# Mutations in a helical minibinder against SdpR

A tryptophan on a C-terminal helix of the transcriptional repressor SdpR lay at the centre of the site studied here, flanked by aromatic, aliphatic and charged side chains. The starting design was a 72-residue helical minibinder.

Target sequence: MDAVLQALADPSRRVVLGILRDHEATAGELADALPIARPGVSRHLRVLREAGLVDVRQEAQRRIYRLRPEALIGIDAWLDDYRDLWIQRLDALHTEIARGKKDGT

Starting binder sequence: ESPEERVKKAAEKIIELLEKIAEKYKRAKKLAEELKESFEFFYEIGSAIGSYKSQLSFYKAASKFLEKELSQ

Here is the predicted structure of the unmutated complex.
Amino acid sequence: MDAVLQALADPSRRVVLGILRDHEATAGELADALPIARPGVSRHLRVLREAGLVDVRQEAQRRIYRLRPEALIGIDAWLDDYRDLWIQRLDALHTEIARGKKDGT
Amino acid sequence: ESPEERVKKAAEKIIELLEKIAEKYKRAKKLAEELKESFEFFYEIGSAIGSYKSQLSFYKAASKFLEKELSQ
């Protein structure tokens, strides 16, 4: 999971993943669709593949990238755990607000 | 309205509520800002993988909590 989270910390890699969720693509197609500078798309794809989020296959002289569906199960389970932790912090937020009301801050 | 759009609206509301709490309650400001940043990150991940249904019920509960804090 740590490698997955590190791979997803970059906004460009999250955009790449979103595109690949919808359809397979070549590196060129991904570069054309990115809202940011083109250089480094191959490096982003390498990081995603090494984290187990993306597969690649060769078709003639084309490399076709796709999202690995099994990787989504792991991310979704982690989001469930995050929501539990985040809810605990809402209780802490309530406590800080209540203390501020009591002491005027 | 698509599940994606419903989740987006719910997420934007949570971000707005946390911003208002950070502005209104000085003692809670730091924690509200931290909650906003972590929420934004996890919203982006959930959107990238298309995980909408479980997010929506959670976001609605969080909104209700945050709205209650602002209404007092």

All structures and effects were computed, with each outcome decided by a predicted interface and none by an assay. Each variant was compared with its parent, the best design up to that point. Mutated residues belong to the binder, and their contact partners belong to the target.

## Y25F + S38N

Y25, in a loop, packed against target I97 and K101, while S38 in helix 2 hydrogen-bonded to Y82 and W86. Predicted affinity was essentially unchanged. F25 kept the same packing, suggesting that the hydroxyl mattered little, and N38 bonded to R89 instead.

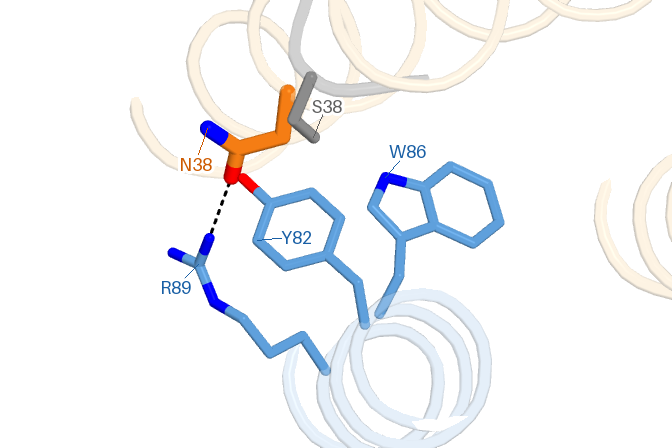
S38N with target Y82, W86 and R89; close-ups show old side chains in gray, new ones in orange and target residues in blue. Each close-up shows one of several predicted models, with close polar atoms joined by dashes; the text goes by what most predictions agree on, which may be fewer bonds.

## L31W + A32F + F39D

In helix 2, L31 rested on target A92 and L93, A32 grazed L93, and F39 lay against W86. The modelled interface deteriorated sharply, and the binder could not be placed reliably. Crowding near L93 and a carboxylate beside the tryptophan were both plausible causes.

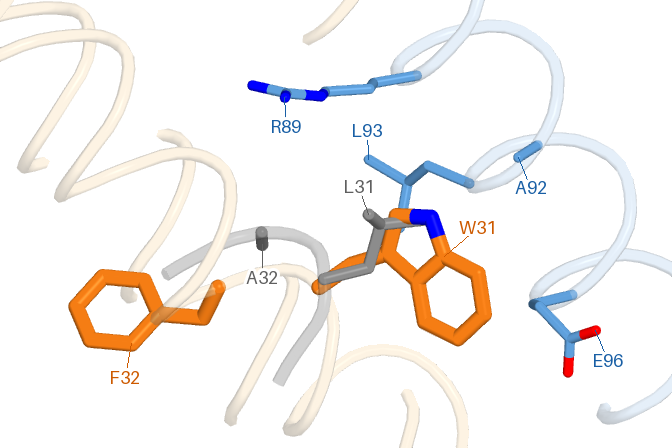
L31W + A32F with target R89, A92, L93 and E96.

## R27N + A28K + F39V

R27 formed salt bridges with target E96 and D103, A28 lightly touched E96 and its neighbours, and F39 contacted W86. The variant was predicted to bind more weakly. N27 made no stable contact, while K28 paired with E96 and V39 still reached W86. One new salt bridge may not have compensated for two lost.

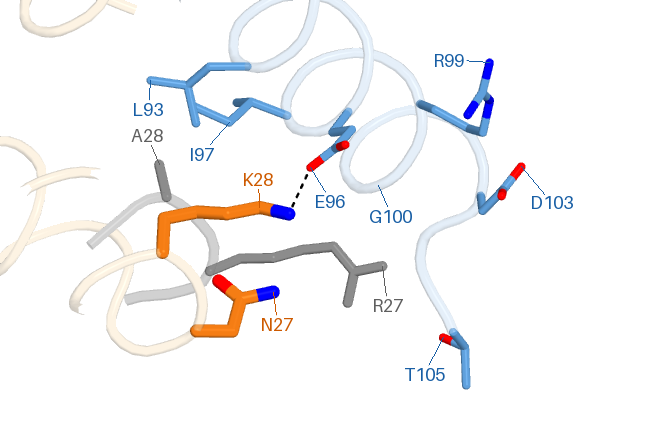
R27N + A28K with target L93, E96, I97, R99, G100 and D103.

## S38N + S54K

S38 hydrogen-bonded to target Y82 and W86, and S54 in helix 3 to R83. The modelled interface held level. N38 packed on Y82 and bonded to R89. K54 paired with D76 and D80 but also approached R83, where repulsion may have offset the gain.

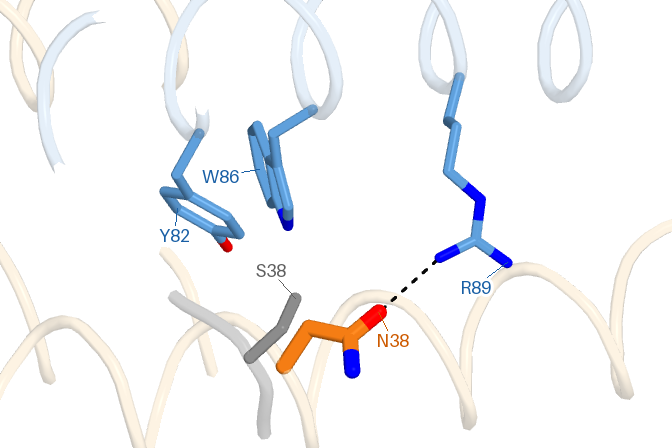
S38N with target Y82, W86 and R89.

## I21M + F42L + I45R

I21 in helix 1 touched target L93. In helix 2, F42 and I45 covered W78 and L79, with F42 also reaching Y82. Predicted affinity barely moved. M21 added I97, L42 shifted to Y82, R83 and W86, and R45 lay along L8 and L79. The added packing may have balanced placing R45 near the positive R14.

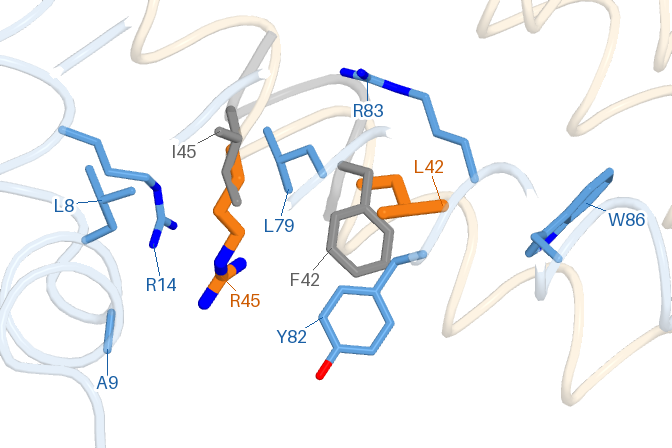
I45R + F42L with target L8, R14, L79, Y82, R83 and W86.

## F42M + S54K + Q55S

F42 packed against target W78, L79 and Y82, S54 bonded to R83, and Q55 only brushed R83. Predicted affinity was higher, and this variant became the parent. M42 settled on Y82, R83 and W86, while binder F41 picked up W78. K54 bridged D76 and D80, and S55 hydrogen-bonded to R83. S54K had brought no gain alongside S38N, so the benefit probably involved the repacking or the new serine.

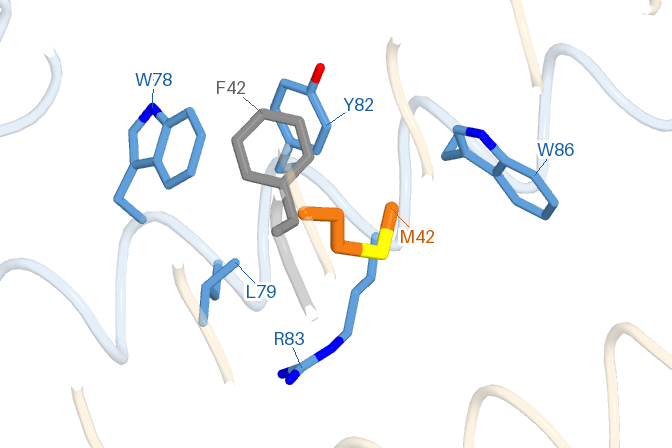
F42M with target W78, L79, Y82, R83 and W86.

## Y25F + S38N + S51N

Y25 contacted target I97 and K101, S38 engaged Y82 and W86, and loop residue S51 bonded to R83. This combination was predicted to bind much more weakly. The binder shifted, leaving F25 and N51 without stable partners and N38 barely reaching R14. The first two mutations had been tolerated earlier, and the contacts did not reveal what triggered the shift.

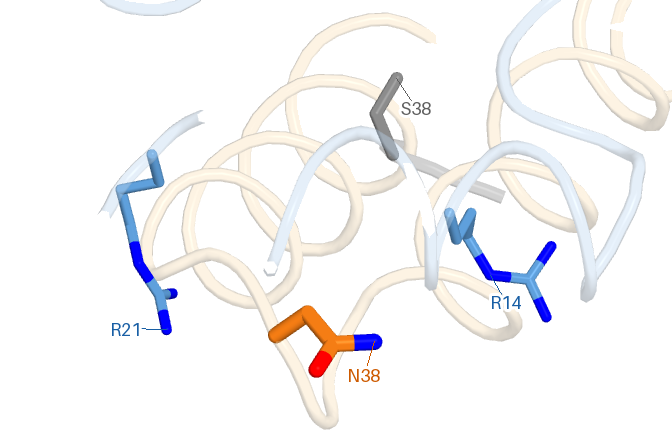
S38N with target R14 and R21, the old binder superposed on the new pose.

## A48L + S51N + Q72N

A48, late in helix 2, packed on target R14 and hydrogen-bonded to R21 through its backbone. S51 bonded to R83, and terminal Q72 grazed K101. The modelled interface improved, and all three mutations were carried forward. L48 kept the backbone bond and reached L17, N51 bonded to D76, and N72 had no lasting partner. Binder F41 also gained L8 and A9, so broader nonpolar coverage of the target's N-terminal region was a likely contributor.

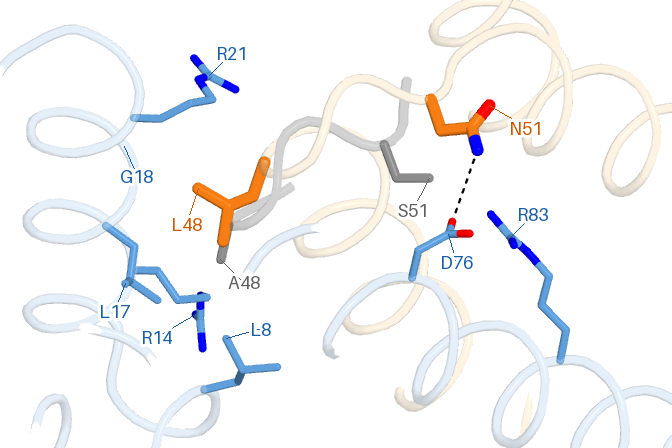
A48L + S51N with target L8, R14, L17, R21, D76 and R83.

## F39K + I45F + F58M

F39 touched target W86, I45 sat among L8, R14, W78 and L79, and F58 in helix 3 covered R83, W86 and I87. Predicted affinity was far lower, and no dependable pose emerged. A charge beside W86, a rigid ring at position 45 or loss of the F58 ring could each have been responsible.

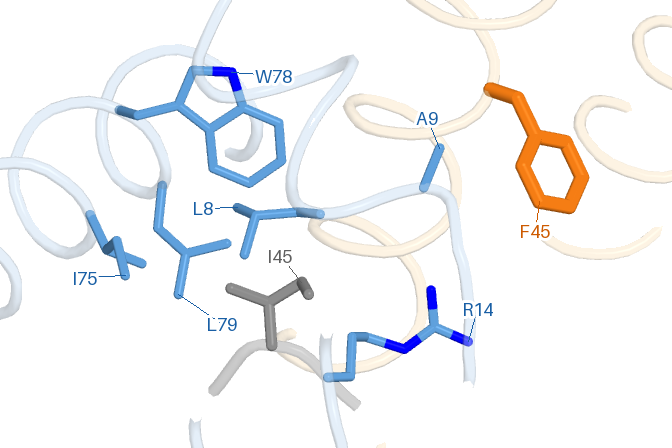
I45F with target L8, R14, W78 and L79, the variant superposed on the parent's pose.

## R27Y + I45L + S55Q

R27 paired with target E96 and D103, I45 contacted L8, R14, W78 and L79, and S55 bonded to R83. The modelled interface deteriorated. Y27 packed on I97 and G100 without salt bridges, L45 lost R14, and Q55 scarcely touched R83. As with R27N, leaving the acidic pair without its arginine may have been costly.

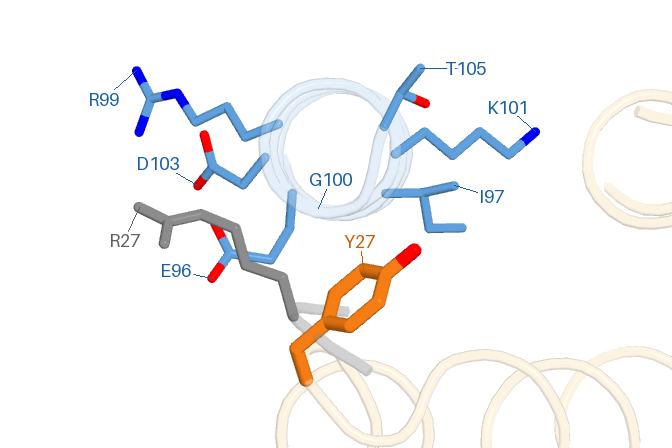
R27Y with target E96, I97, R99, G100 and D103.

## E34S + I49T + K54F

E34 formed a salt bridge with target R89, I49 packed on L72, I75 and D76, and K54 paired with D76 and D80. Much weaker binding was predicted. S34 hydrogen-bonded to R89, T49 retained only L72, and F54 turned to R83, W86 and I87. The new aromatic packing apparently could not replace the lost ion pairs and aliphatic contacts.

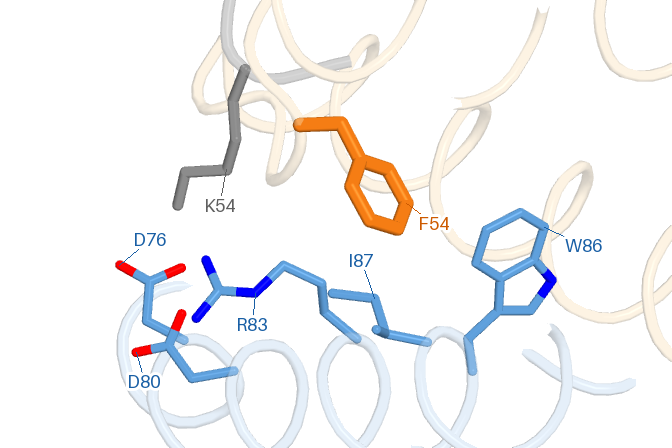
K54F with target D76, D80, R83, W86 and I87.

## F39M + F41W + F65K

F39 lay on target W86, F41 spanned L5, L8, A9, W78 and Y82, and F65 in helix 3 touched L90 and H94. Predicted affinity was lower. M39 kept W86, but W41 retained only L5 and W78, and K65 only L90. The larger indole may have fitted the pocket less well than a phenyl ring.

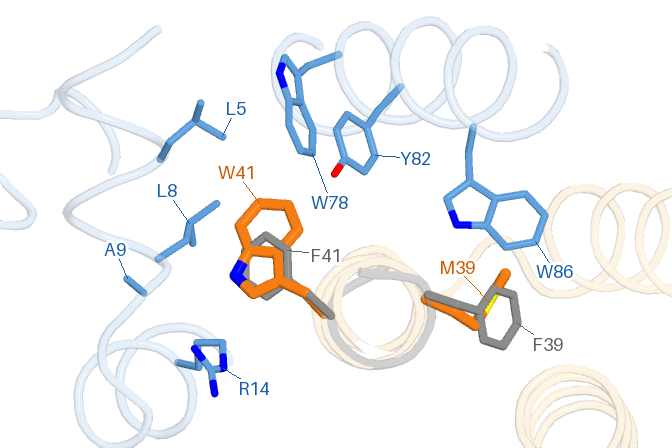
F41W + F39M with target L5, L8, A9, W78, Y82 and W86.

## Y25T + L35D

Y25 rested on target I97 and K101. L35 in helix 2 packed against W86, R89 and L93, with a backbone hydrogen bond to W86. The modelled interface deteriorated severely, leaving no trustworthy pose. Burying aspartate between tryptophan and leucine was probably unfavourable, although losing the tyrosine ring could also have contributed.

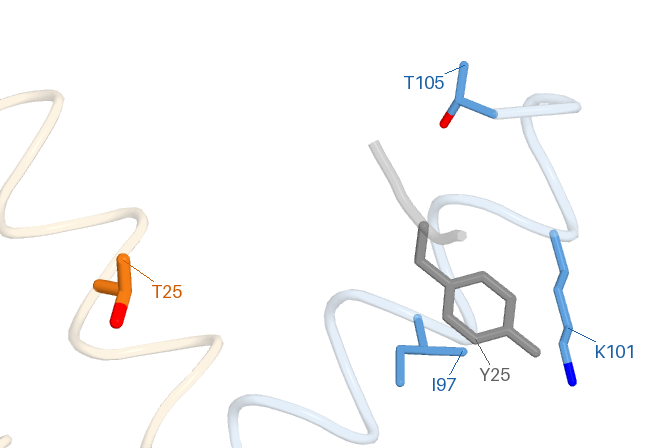
Y25T with target I97, K101 and T105, the variant superposed on the parent's pose.

## E34M + E69D

E34 paired with target R89, and E69 in helix 3 bonded to H94 while touching I97. Predicted affinity stayed about the same. D69 preserved those contacts and M34 made no stable ones, suggesting that the R89 salt bridge was dispensable.

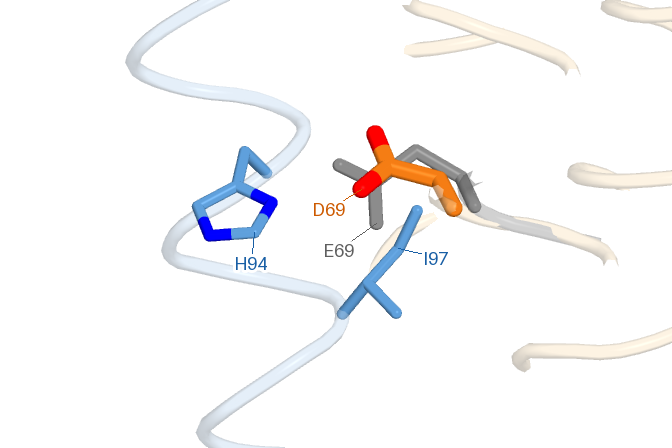
E69D with target H94 and I97.

## L18W + N51E + F58V

L18 in helix 1 grazed target W86 and L93, N51 bonded to D76, and F58 covered R83, W86 and I87. The variant was predicted to bind more weakly. W18 packed on W86 and L90, but V58 lost R83, and E51 paired with R83 while approaching the negative D76. Repulsion and reduced packing, including lost contact between binder L35 and W86, may have outweighed the gains.

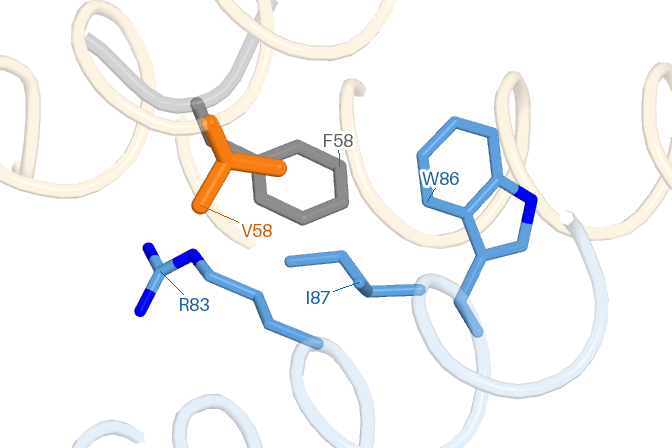
F58V with target R83, W86 and I87.

## S38N + S47K

S38 packed on target Y82, with a backbone hydrogen bond to it and another hydrogen bond to W86. S47 in helix 2 barely reached R21. The variant was predicted to bind more tightly and became the parent. N38 kept only the Y82 contacts, and K47 remained at the fringe of R21. These contacts did not explain the gain, and S38N had not helped in earlier combinations.

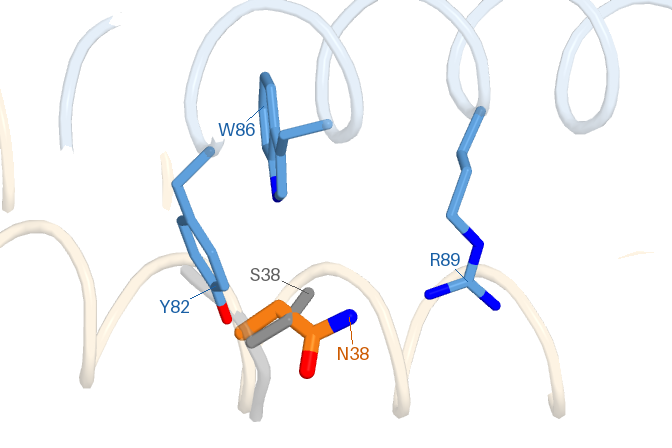
S38N with target Y82, W86 and R89.

## K26E + F41Y + K54A

K26 brushed target T105, F41 nestled among L5, L8, A9, R14, W78 and Y82, and K54 bridged D76 and D80. Predicted affinity was much lower. E26 made a backbone hydrogen bond with T105, Y41 lost L5 and A9, and A54 hardly touched R83. Both a hydroxyl in a largely nonpolar pocket and the missing salt bridges were likely liabilities.

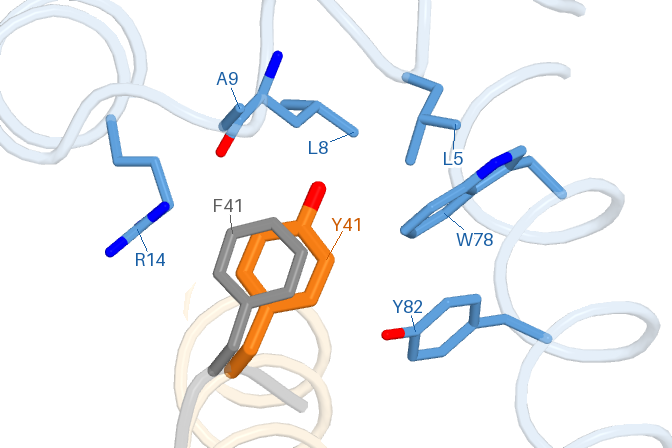
F41Y with target L5, L8, A9, R14, W78 and Y82.

## L18G + E69R

L18 lightly contacted target W86 and L93, while E69 bonded to H94 and packed on H94 and I97. The modelled interface neither improved nor deteriorated appreciably. G18 lost contact and R69 kept only packing on H94, suggesting that both positions were peripheral.

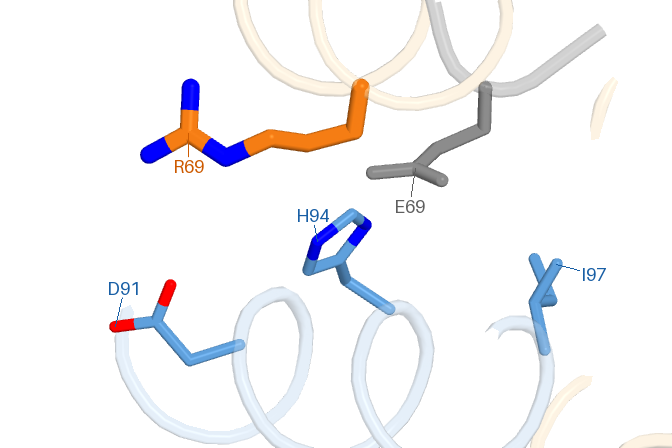
E69R with target D91, H94 and I97.

## Final design and the preferences of SdpR

The best design carried S38N + F42M + S47K + A48L + S51N + S54K + Q55S + Q72N. It was predicted to bind far more tightly than the starting design, with a confidently modelled interface.

Final binder sequence: ESPEERVKKAAEKIIELLEKIAEKYKRAKKLAEELKENFEFMYEIGKLIGNYKKSLSFYKAASKFLEKELSN

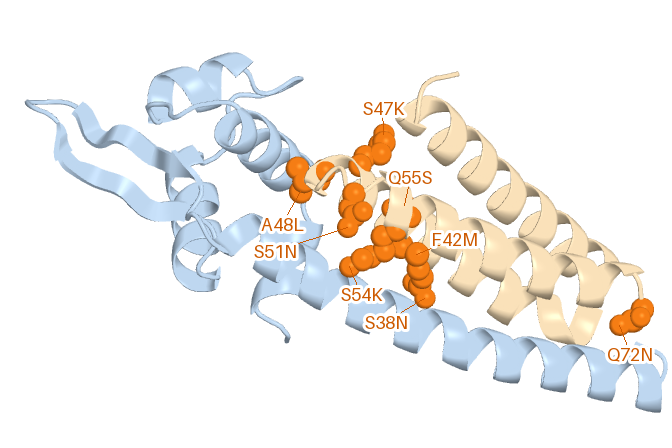
The final complex, with the target in pale blue, the binder in pale orange and side chains that differ from the start as orange spheres.

Because mutations came in groups, preferences at individual positions remained inferences. The predictions favoured a nonpolar surround for target W86, supplied by binder L35, F39, M42 and F58, with L31 nearby on L93. At the target's N-terminal patch and W78, they favoured phenylalanine at binder position 41 and aliphatic side chains at 45 and 48, although arginine at 45 was tolerated in one combination. Binder I49 extended this packing to I75.

The target's acidic pairs appeared to call for positive partners: binder R27 for E96 and D103, and K54 for D76 and D80. A small hydrogen-bonding serine at 55 suited target R83, while positions 18, 34 and 69 were permissive. The predictions disfavoured variants that put a charge at binder position 35 or 39, enlarged the residues at 31 and 32, replaced F41 with tyrosine or tryptophan, or removed R27, K54 or the F58 ring.